The target is a GNAT family acetyltransferase from Erysipelothrix.

Target sequence: MIRLATPDDLEAIRLIASITWKEAYKDLIPLDIINRFIEDAYSPTVLERRIETTKFMVAVQDDYIVGFANYEIRDNDLYIVALYVLPTHQRAGVGSELLSFIEASVPDTINQAYVDVENGNVSAETFYKKYGFVQKICIPDTLYGYPLKTLRMVYEVKR

Starting minibinder sequence: MKFKIDDFDVEIISDDEAALITLTGGDRVKGWLLIRRNKDGSFKIIAKGNKDPSEEARKALEKAVEILKQQ

Structure prediction before any mutation:
Amino acid sequence: MIRLATPDDLEAIRLIASITWKEAYKDLIPLDIINRFIEDAYSPTVLERRIETTKFMVAVQDDYIVGFANYEIRDNDLYIVALYVLPTHQRAGVGSELLSFIEASVPDTINQAYVDVENGNVSAETFYKKYGFVQKICIPDTLYGYPLKTLRMVYEVKR
Amino acid sequence: MKFKIDDFDVEIISDDEAALITLTGGDRVKGWLLIRRNKDGSFKIIAKGNKDPSEEARKALEKAVEILKQQ
Repeated sequence: MIRLATPDDLEAIRLIASITWKEAYKDLIPLDIINRFIEDAYSPTVLERRIETTKFMVAVQDDYIVGFANYEIRDNDLYIVALYVLPTHQRAGVGSELLSFIEASVPDTINQAYVDVENGNVSAETFYKKYGFVQKICIPDTLYGYPLKTLRMVYEVKR
Repeated sequence: MKFKIDDFDVEIISDDEAALITLTGGDRVKGWLLIRRNKDGSFKIIAKGNKDPSEEARKALEKAVEILKQQ
């Protein structure tokens, strides 16, 4: 079941983000950089504001959160800000359910969706390609001064 | 960390803040726990699932929790 996030969900969301980021990037990004990102983006104060100010949703199974996503509308495009699912549920269709819910939730005027993935995150890239995203551009970037490449992927929303 | 308890494969993914315990029988997830780890060595179960109601699966998860406490 997919629903909007509430303040009661903050702790679970942070732990899911922490575990999934570390599993995805342990061989790509130094641990101290990962930890800094989690604290900056998923601290209780910041996460509470994100839940109140953006479209933030959780996937629930048996009364427990197993994944989350949030999105924004930017210049009439859908931007997937974050989408993370516990490893135990990654092959169970939860990610696709989150994307399908988002796609059904946006106005008919929205024709494109974008997501940014750190280059080298093969699991995320494979997931988005299977859903129908294609690589648009891969550019140099930094995370707290650490060099990386950001892969922007685009999906044409079907109506 | 990966090991076996009885006929279950167990995986613990953990860091200083969190742990995920997964119990697998064959190629199917039988149970799991998402745990917050506190600096004083205590922890709290934040989320869980039990796909196998057997006493053997329950005891295997409990033993995995005890192993996590020894770390």

Every structure and outcome below reflects how a prediction model sees the interface, and none is a laboratory measurement.

## Variant 1: position 35

With leucine in place of Ile35, on the binder's fourth strand, predicted affinity increases. Either side chain only grazes target Leu15, and the neighboring binder Arg36 stops resting against that residue, so the contacts do not explain the gain. This variant becomes the baseline, the design on which further substitutions are made and judged.

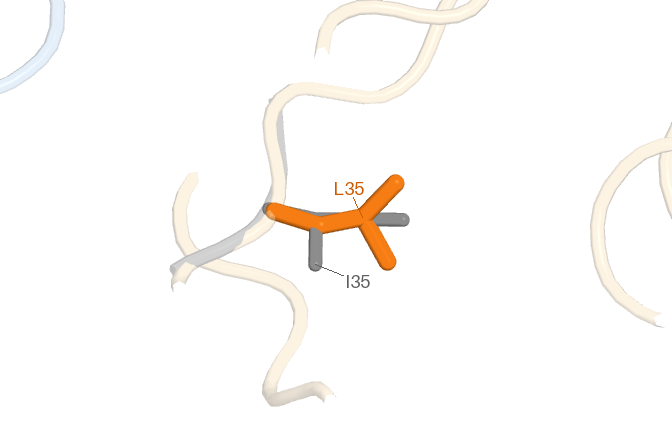
Leucine in place of binder Ile35, with the old side chain gray and the new one orange; target residues, blue in close-ups, are too distant to appear here. Throughout, dashed lines are the polar contacts of just the one model drawn; a bond that most other predictions lack is treated as absent in the text.

## Variant 2: position 22

Leucine in place of Thr22, on the binder's third strand, is strongly disfavored by the calculation. The threonine lies against target Thr88, whereas the variant cannot be placed on the target with confidence. A longer, wholly nonpolar side chain may fit poorly beside this polar loop residue. Thr22 stays.

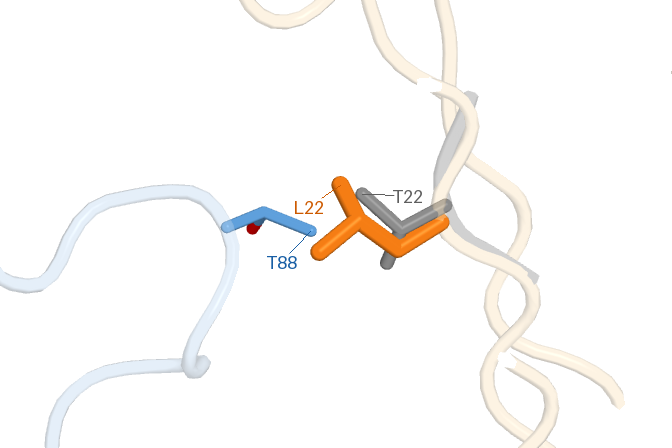
Leucine in place of binder Thr22, shown with target Thr88.

## Variant 3: position 20

Tyrosine in place of Leu20, also on the third strand, leaves predicted affinity about the same. The ring keeps the leucine's contacts with target Ile19, Leu86, Pro87 and Thr88, and the tyrosine adds hydrogen bonding to Thr88, including its backbone. These bonds may only repay the cost of taking polar groups out of water. The baseline keeps Leu20.

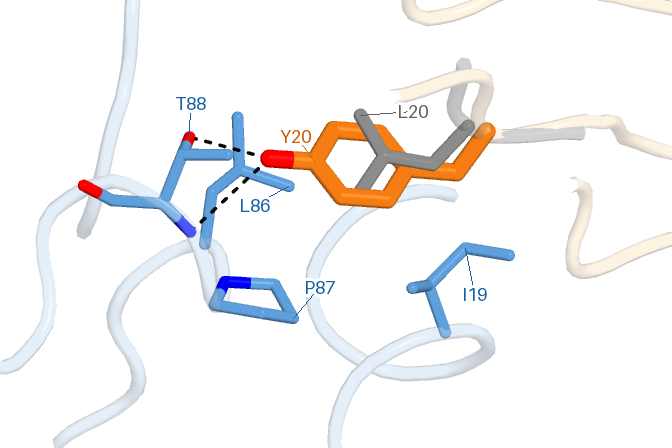
Tyrosine in place of binder Leu20, with target Ile19, Leu86, Pro87 and Thr88.

## Variant 4: position 29

With histidine in place of Val29, on the fourth strand, the design is less likely to bind, by the model. Both residues make only marginal contact with target Thr88. Elsewhere, binder Leu34 reaches target Leu86, binder Arg36 regains target Leu15, and binder Lys44 forms a salt bridge with target Glu11. These additions leave the decline unexplained, and Val29 is retained.

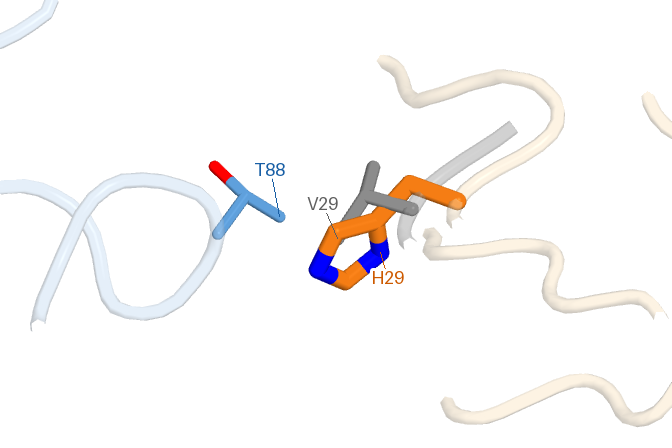
Histidine in place of binder Val29, shown with target Thr88.

## Variant 5: positions 19 and 36

Leucine in place of Ala19, together with tyrosine in place of Arg36, is predicted to destabilize the complex severely. In the baseline, Ala19 on the third strand scarcely meets target Ile19, while Arg36 on the fourth forms a salt bridge with target Glu11. The variant has no reliable bound arrangement. Loss of the charge pair, added bulk at position 19, or both could be responsible, and neither substitution is kept.

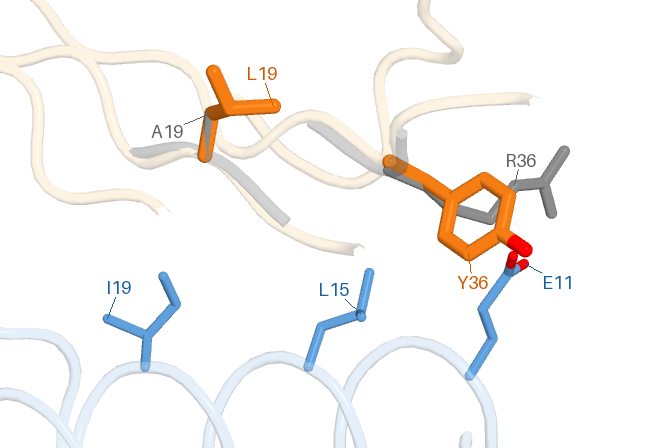
Tyrosine in place of binder Arg36 and leucine in place of binder Ala19, with target Glu11, Leu15 and Ile19.

## Variant 6: positions 34 and 48

The calculation is largely indifferent to phenylalanine in place of Leu34 combined with leucine in place of Lys48. On the fourth strand, the ring extends position 34's reach from target Leu15 to Ile16, Ile19 and Leu86 as well. On the fifth, leucine rests on target Tyr64 as the lysine does.

Other contacts shift both ways: binder Ile13, Arg36 and Lys44 gain partners, while binder Ala18 loses target Ile19 and binder Leu20 loses target Leu86. The packing may be redistributed more than improved, or the substitutions may offset each other. The baseline is unchanged.

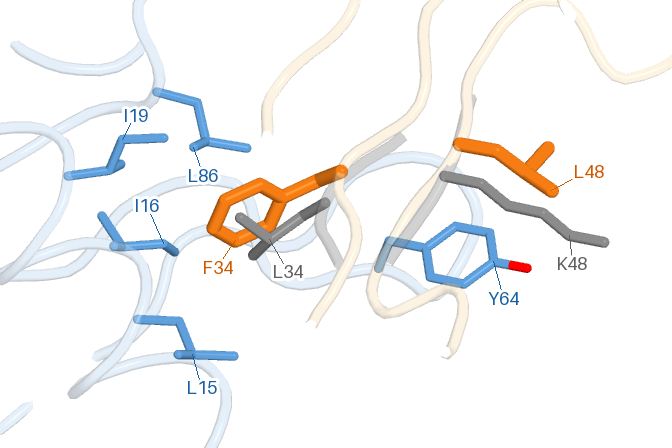
Phenylalanine in place of binder Leu34 and leucine in place of binder Lys48, with target Leu15, Ile16, Ile19, Tyr64 and Leu86.

## Variant 7: position 47

Glycine in place of Ala47, on the fifth strand, is favored by the calculation. Removing the methyl group gives up most of this position's contact with target Tyr64. However, binder Arg36 now lies against target Leu15 and binder Lys44 pairs with target Glu11, although the binder's own Glu11 approaches the like-charged target Glu23. Glycine may let the sheet settle more comfortably against the target helix. Gly47 joins Leu35 in the baseline.

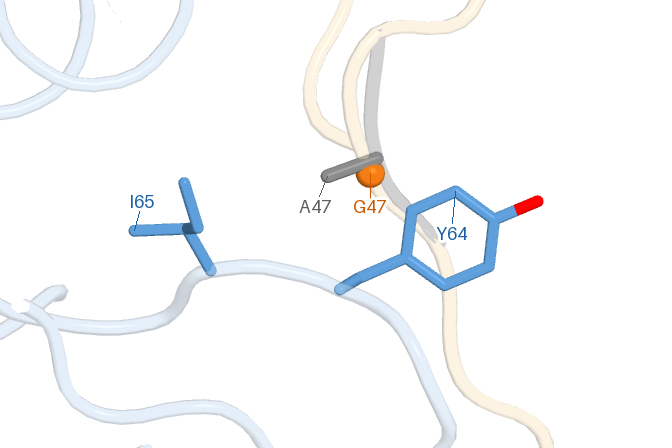
Glycine in place of binder Ala47, with target Tyr64 and Ile65.

## Variant 8: position 46

Predicted affinity holds roughly steady with valine in place of Ile46, on the fifth strand. Both branched side chains sit against Glu11, Ala12 and Leu15 of the target helix, suggesting that isoleucine's extra carbon contributes little. The substitution is not carried forward.

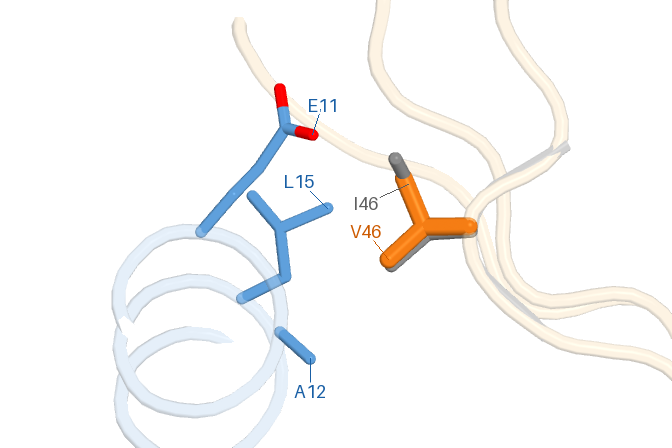
Valine in place of binder Ile46, with target Glu11, Ala12 and Leu15.

## Variant 9: positions 20 and 35

A design with glycine in place of Leu20 and isoleucine in place of Leu35 is far less likely to bind, by the model. No dependable placement emerges. Glycine removes a side chain spanning target Ile19 and the Leu86 to Thr88 loop, while isoleucine reverses the earlier favorable change near target Leu15. Lost hydrophobic packing is a plausible cause, but the glycine is not tested alone. Both leucines stay.

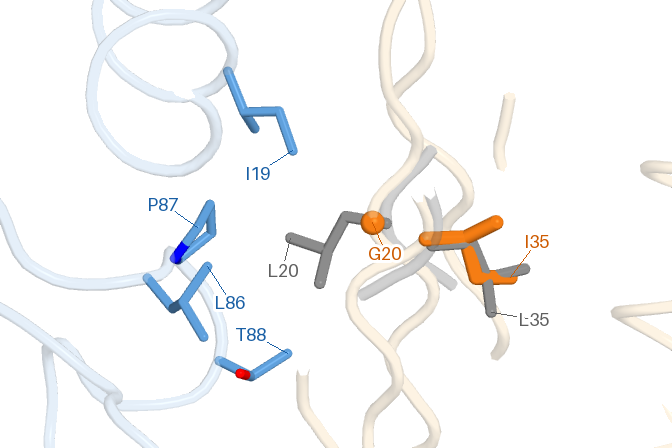
Glycine in place of binder Leu20 and isoleucine in place of binder Leu35, with target Ile19, Leu86, Pro87 and Thr88.

## Variant 10: position 51

With tyrosine in place of Lys51, in a binder loop, predicted affinity decreases. The lysine only brushes target Gln61 and Asp62, whereas the tyrosine forms a hydrogen bond with target His89. A positive charge near the acidic Asp62 may be worth more than this new bond, even without close contact. Lys51 is retained.

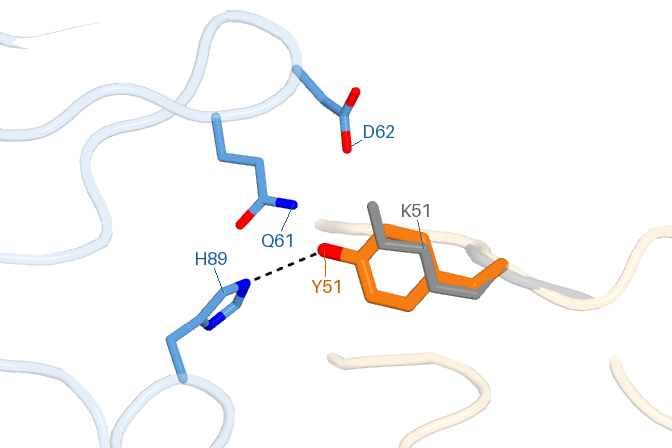
Tyrosine in place of binder Lys51, with target Gln61, Asp62 and His89.

## Variant 11: position 18

Methionine in place of Ala18, on the third strand, is predicted to destabilize the complex. It keeps the alanine's contact with target Leu15 and adds Ile19, but binder Asp15, Leu20 and Arg36 lose their packing against target Lys22, Leu86 and Leu15, respectively. The longer side chain may prop the sheet away from the helix. The baseline keeps Ala18.

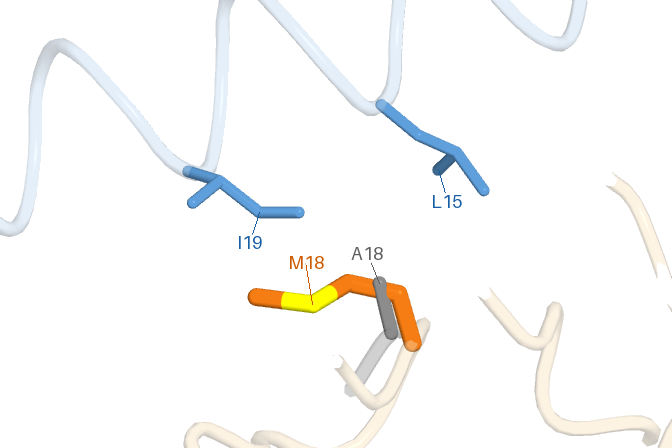
Methionine in place of binder Ala18, with target Leu15 and Ile19.

## Variant 12: position 47

With glutamine in place of Gly47, predicted affinity decreases sharply. Where glycine hardly reaches target Tyr64, glutamine lies against Tyr64 and Ile65 and hydrogen-bonds to the Ile65 backbone. Binder Ile13, Asp16 and Lys48 also gain contacts, but binder Glu17 leaves target Leu15, and binder Lys44 loses its salt bridge to target Glu11.

Glycine is thus preferred to alanine and, by a wide margin, to glutamine. This suggests that bulk here shifts the binder unfavorably despite the local contacts it makes. Gly47 stays.

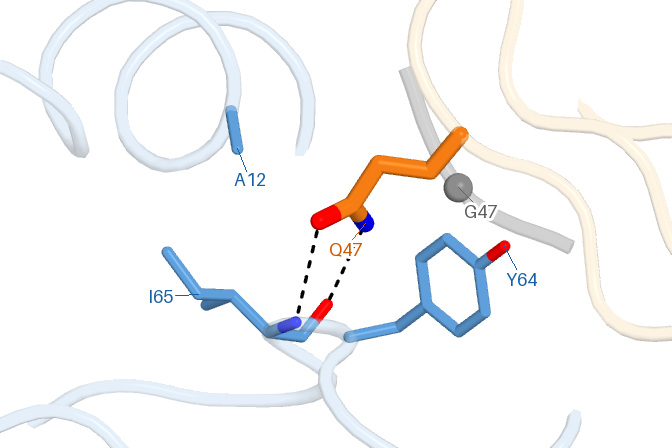
Glutamine in place of binder Gly47, with target Ala12, Tyr64 and Ile65.

## Variant 13: position 32

With tyrosine in place of Trp32, on the fourth strand, the design is about as likely to bind, by the model. The smaller ring keeps target Thr88 and His89 but no longer reaches Val66 or Leu86. An aromatic group against the loop may therefore be sufficient. Trp32 remains in the baseline.

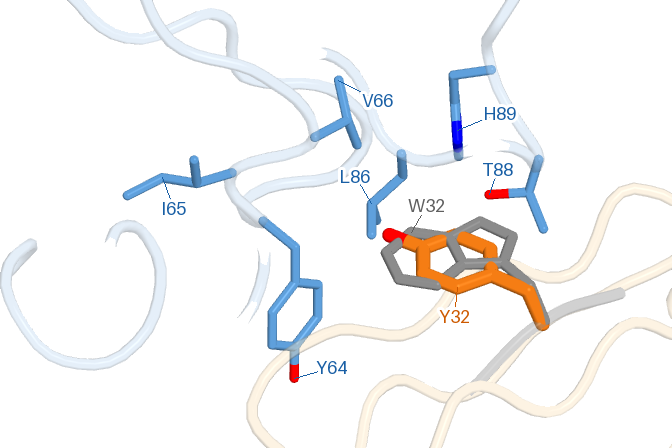
Tyrosine in place of binder Trp32, with target Tyr64, Ile65, Val66, Leu86, Thr88 and His89.

## Variant 14: position 36

Lysine in place of Arg36 is neither favored nor disfavored by the calculation. It preserves the salt bridge with target Glu11 and the packing against that residue and Leu15. A long side chain ending in a positive charge appears to serve in either form. Arg36 is kept.

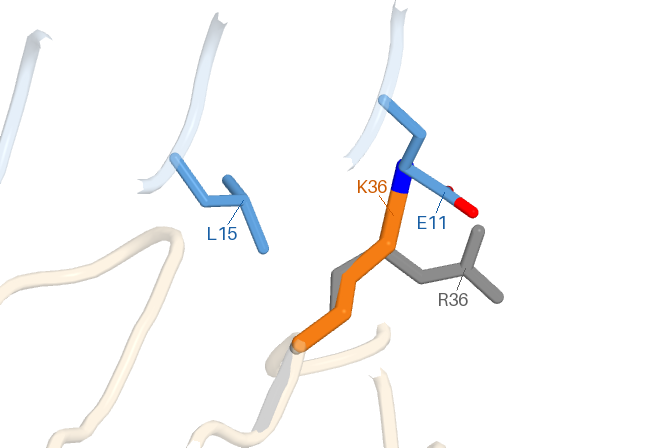
Lysine in place of binder Arg36, with target Glu11 and Leu15.

## Variant 15: positions 20 and 32

Methionine in place of Leu20, paired with leucine in place of Trp32, is heavily disfavored by the calculation. The original residues both bear on target Leu86 and Thr88, and without them the model finds no convincing way to seat the binder. Each position tolerates tyrosine separately, so side-chain shape may matter here beyond hydrophobicity. The two effects cannot be separated, and neither substitution is adopted.

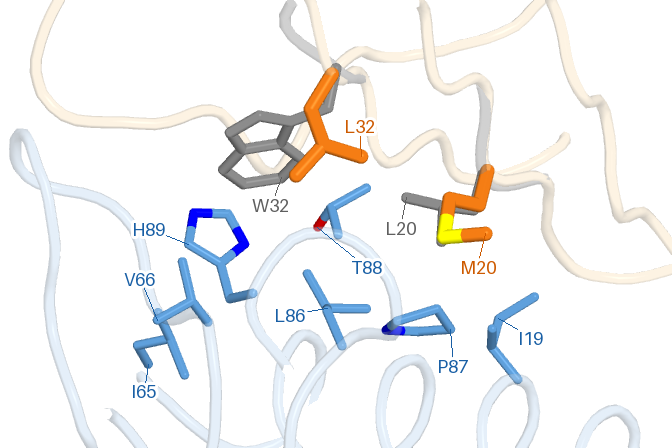
Leucine in place of binder Trp32 and methionine in place of binder Leu20, overlaid on the baseline's pose, with target Ile19, Ile65, Val66 and Leu86 to His89.

## Variant 16: position 15

Alanine in place of Asp15, on the second strand, is predicted to stabilize the complex. The aspartate's salt bridge with target Lys22 disappears, but alanine nestles against Ser18 and Ile19 as well as Lys22. The backbone of binder Ser14 gains a hydrogen bond to target Lys22, and binder Asp16 forms a salt bridge with target Arg14. A small nonpolar group may allow a closer approach to the helix that outweighs the lost charge pair. Ala15 enters the baseline.

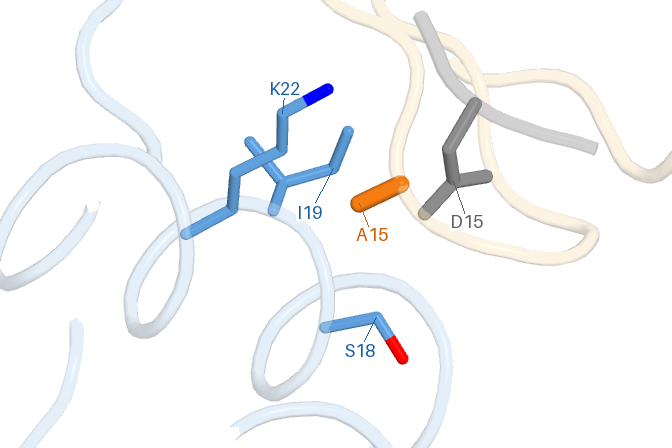
Alanine in place of binder Asp15, with target Ser18, Ile19 and Lys22.

## Variant 17: positions 14 and 50

With glutamate in place of Ser14 and proline in place of Asn50, predicted affinity increases. Position 14, on the second strand, keeps its backbone hydrogen bond to target Lys22. In the loop, Asn50 has no steady partner and proline only skims target Asp62, but the adjacent binder Lys51 now rests on Asp62 and bonds to it through its own backbone. Proline may steady the loop, and glutamate may complement the charge of target Lys22, though neither effect is isolated. Both are carried forward.

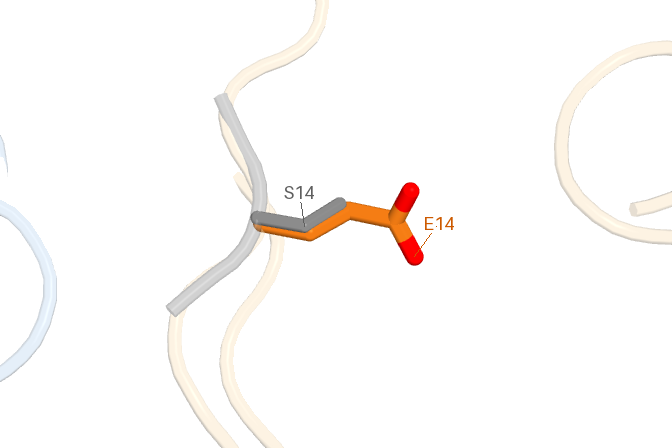
Glutamate in place of binder Ser14, with no target residue near enough to be drawn.

## Variant 18: position 13

Methionine in place of Ile13, on the second strand, has little effect on the predicted stability of the complex. It retains target Ile19 and exchanges contact with target Glu23 for Pro87. Binder Glu11 also no longer sits near target Glu23, yet easing this possible repulsion brings no net benefit. Ile13 stays.

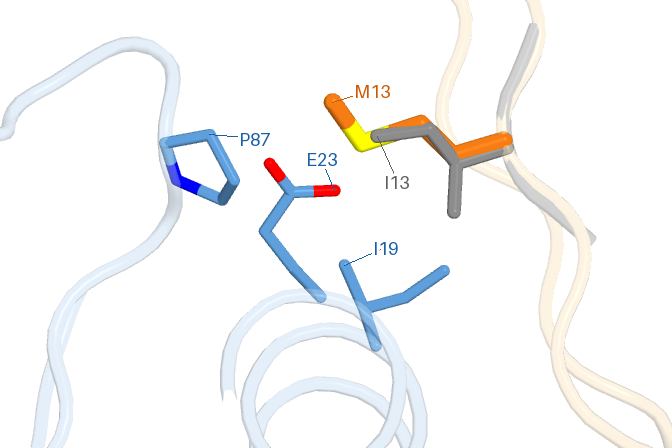
Methionine in place of binder Ile13, with target Ile19, Glu23 and Pro87.

## Variant 19: position 48

Glutamine in place of Lys48 leaves predicted affinity essentially unchanged. It lies against target Tyr64, as the lysine does, and adds a hydrogen bond to it. The positive charge appears dispensable, and the new bond offers no evident advantage. The baseline keeps Lys48.

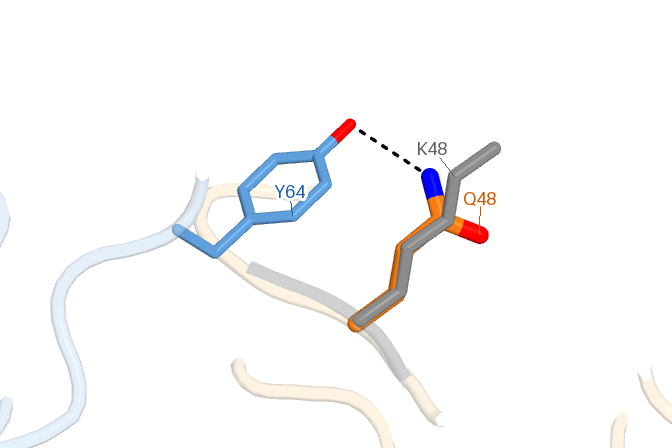
Glutamine in place of binder Lys48, shown with target Tyr64.

## The resulting design and the target's preferences

The best design overall is variant 17, which carries Glu14, Ala15, Leu35, Gly47 and Pro50. It has a confidently predicted interface and is far more likely to bind than the starting design, by the model.

Final sequence: MKFKIDDFDVEIIEADEAALITLTGGDRVKGWLLLRRNKDGSFKIIGKGPKDPSEEARKALEKAVEILKQQ

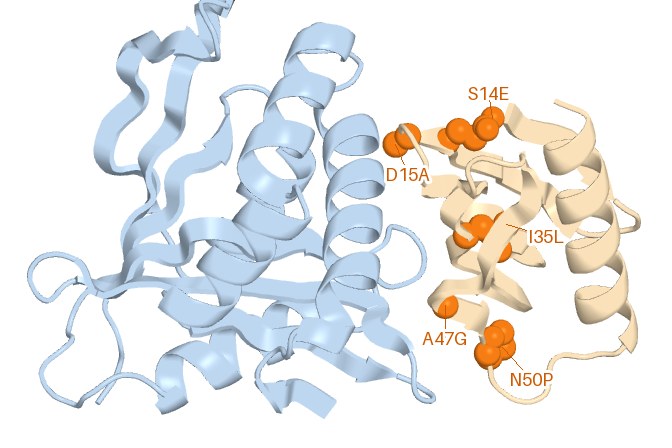
The whole final complex, with the target pale blue, the binder pale orange and the side chains that differ from the start as orange spheres.

The predictions favor a binder sheet that lays nonpolar side chains across target Leu15, Ile19 and the Leu86 to His89 loop. Binder positions 20, 32, 34 and 46 carry much of this packing. Leucine or tyrosine serves at 20, tryptophan or tyrosine at 32, leucine or possibly phenylalanine at 34, and isoleucine or valine at 46. Around this patch, the favored designs offer arginine or lysine at 36 and lysine at 44 to target Glu11, lysine at 51 to target Asp62, and acidic residues at 16 and 17 to target Arg14. Positions 13 and 48 tolerate the alternatives tried.

The calculation also prefers small binder residues at several points: alanine at 15 and 18, threonine at 22 and glycine at 47. It favors leucine at 35 for no evident reason, and Glu14 and Pro50 as a pair. It argues against added bulk at 18, 22 or 47, histidine at 29, tyrosine at 51, and the paired substitutions that remove the side chain at 20, the ring at 32 or the charge at 36. Extra contacts or hydrogen bonds alone do not reliably raise predicted affinity, which appears to depend more on how the whole sheet sits against the target.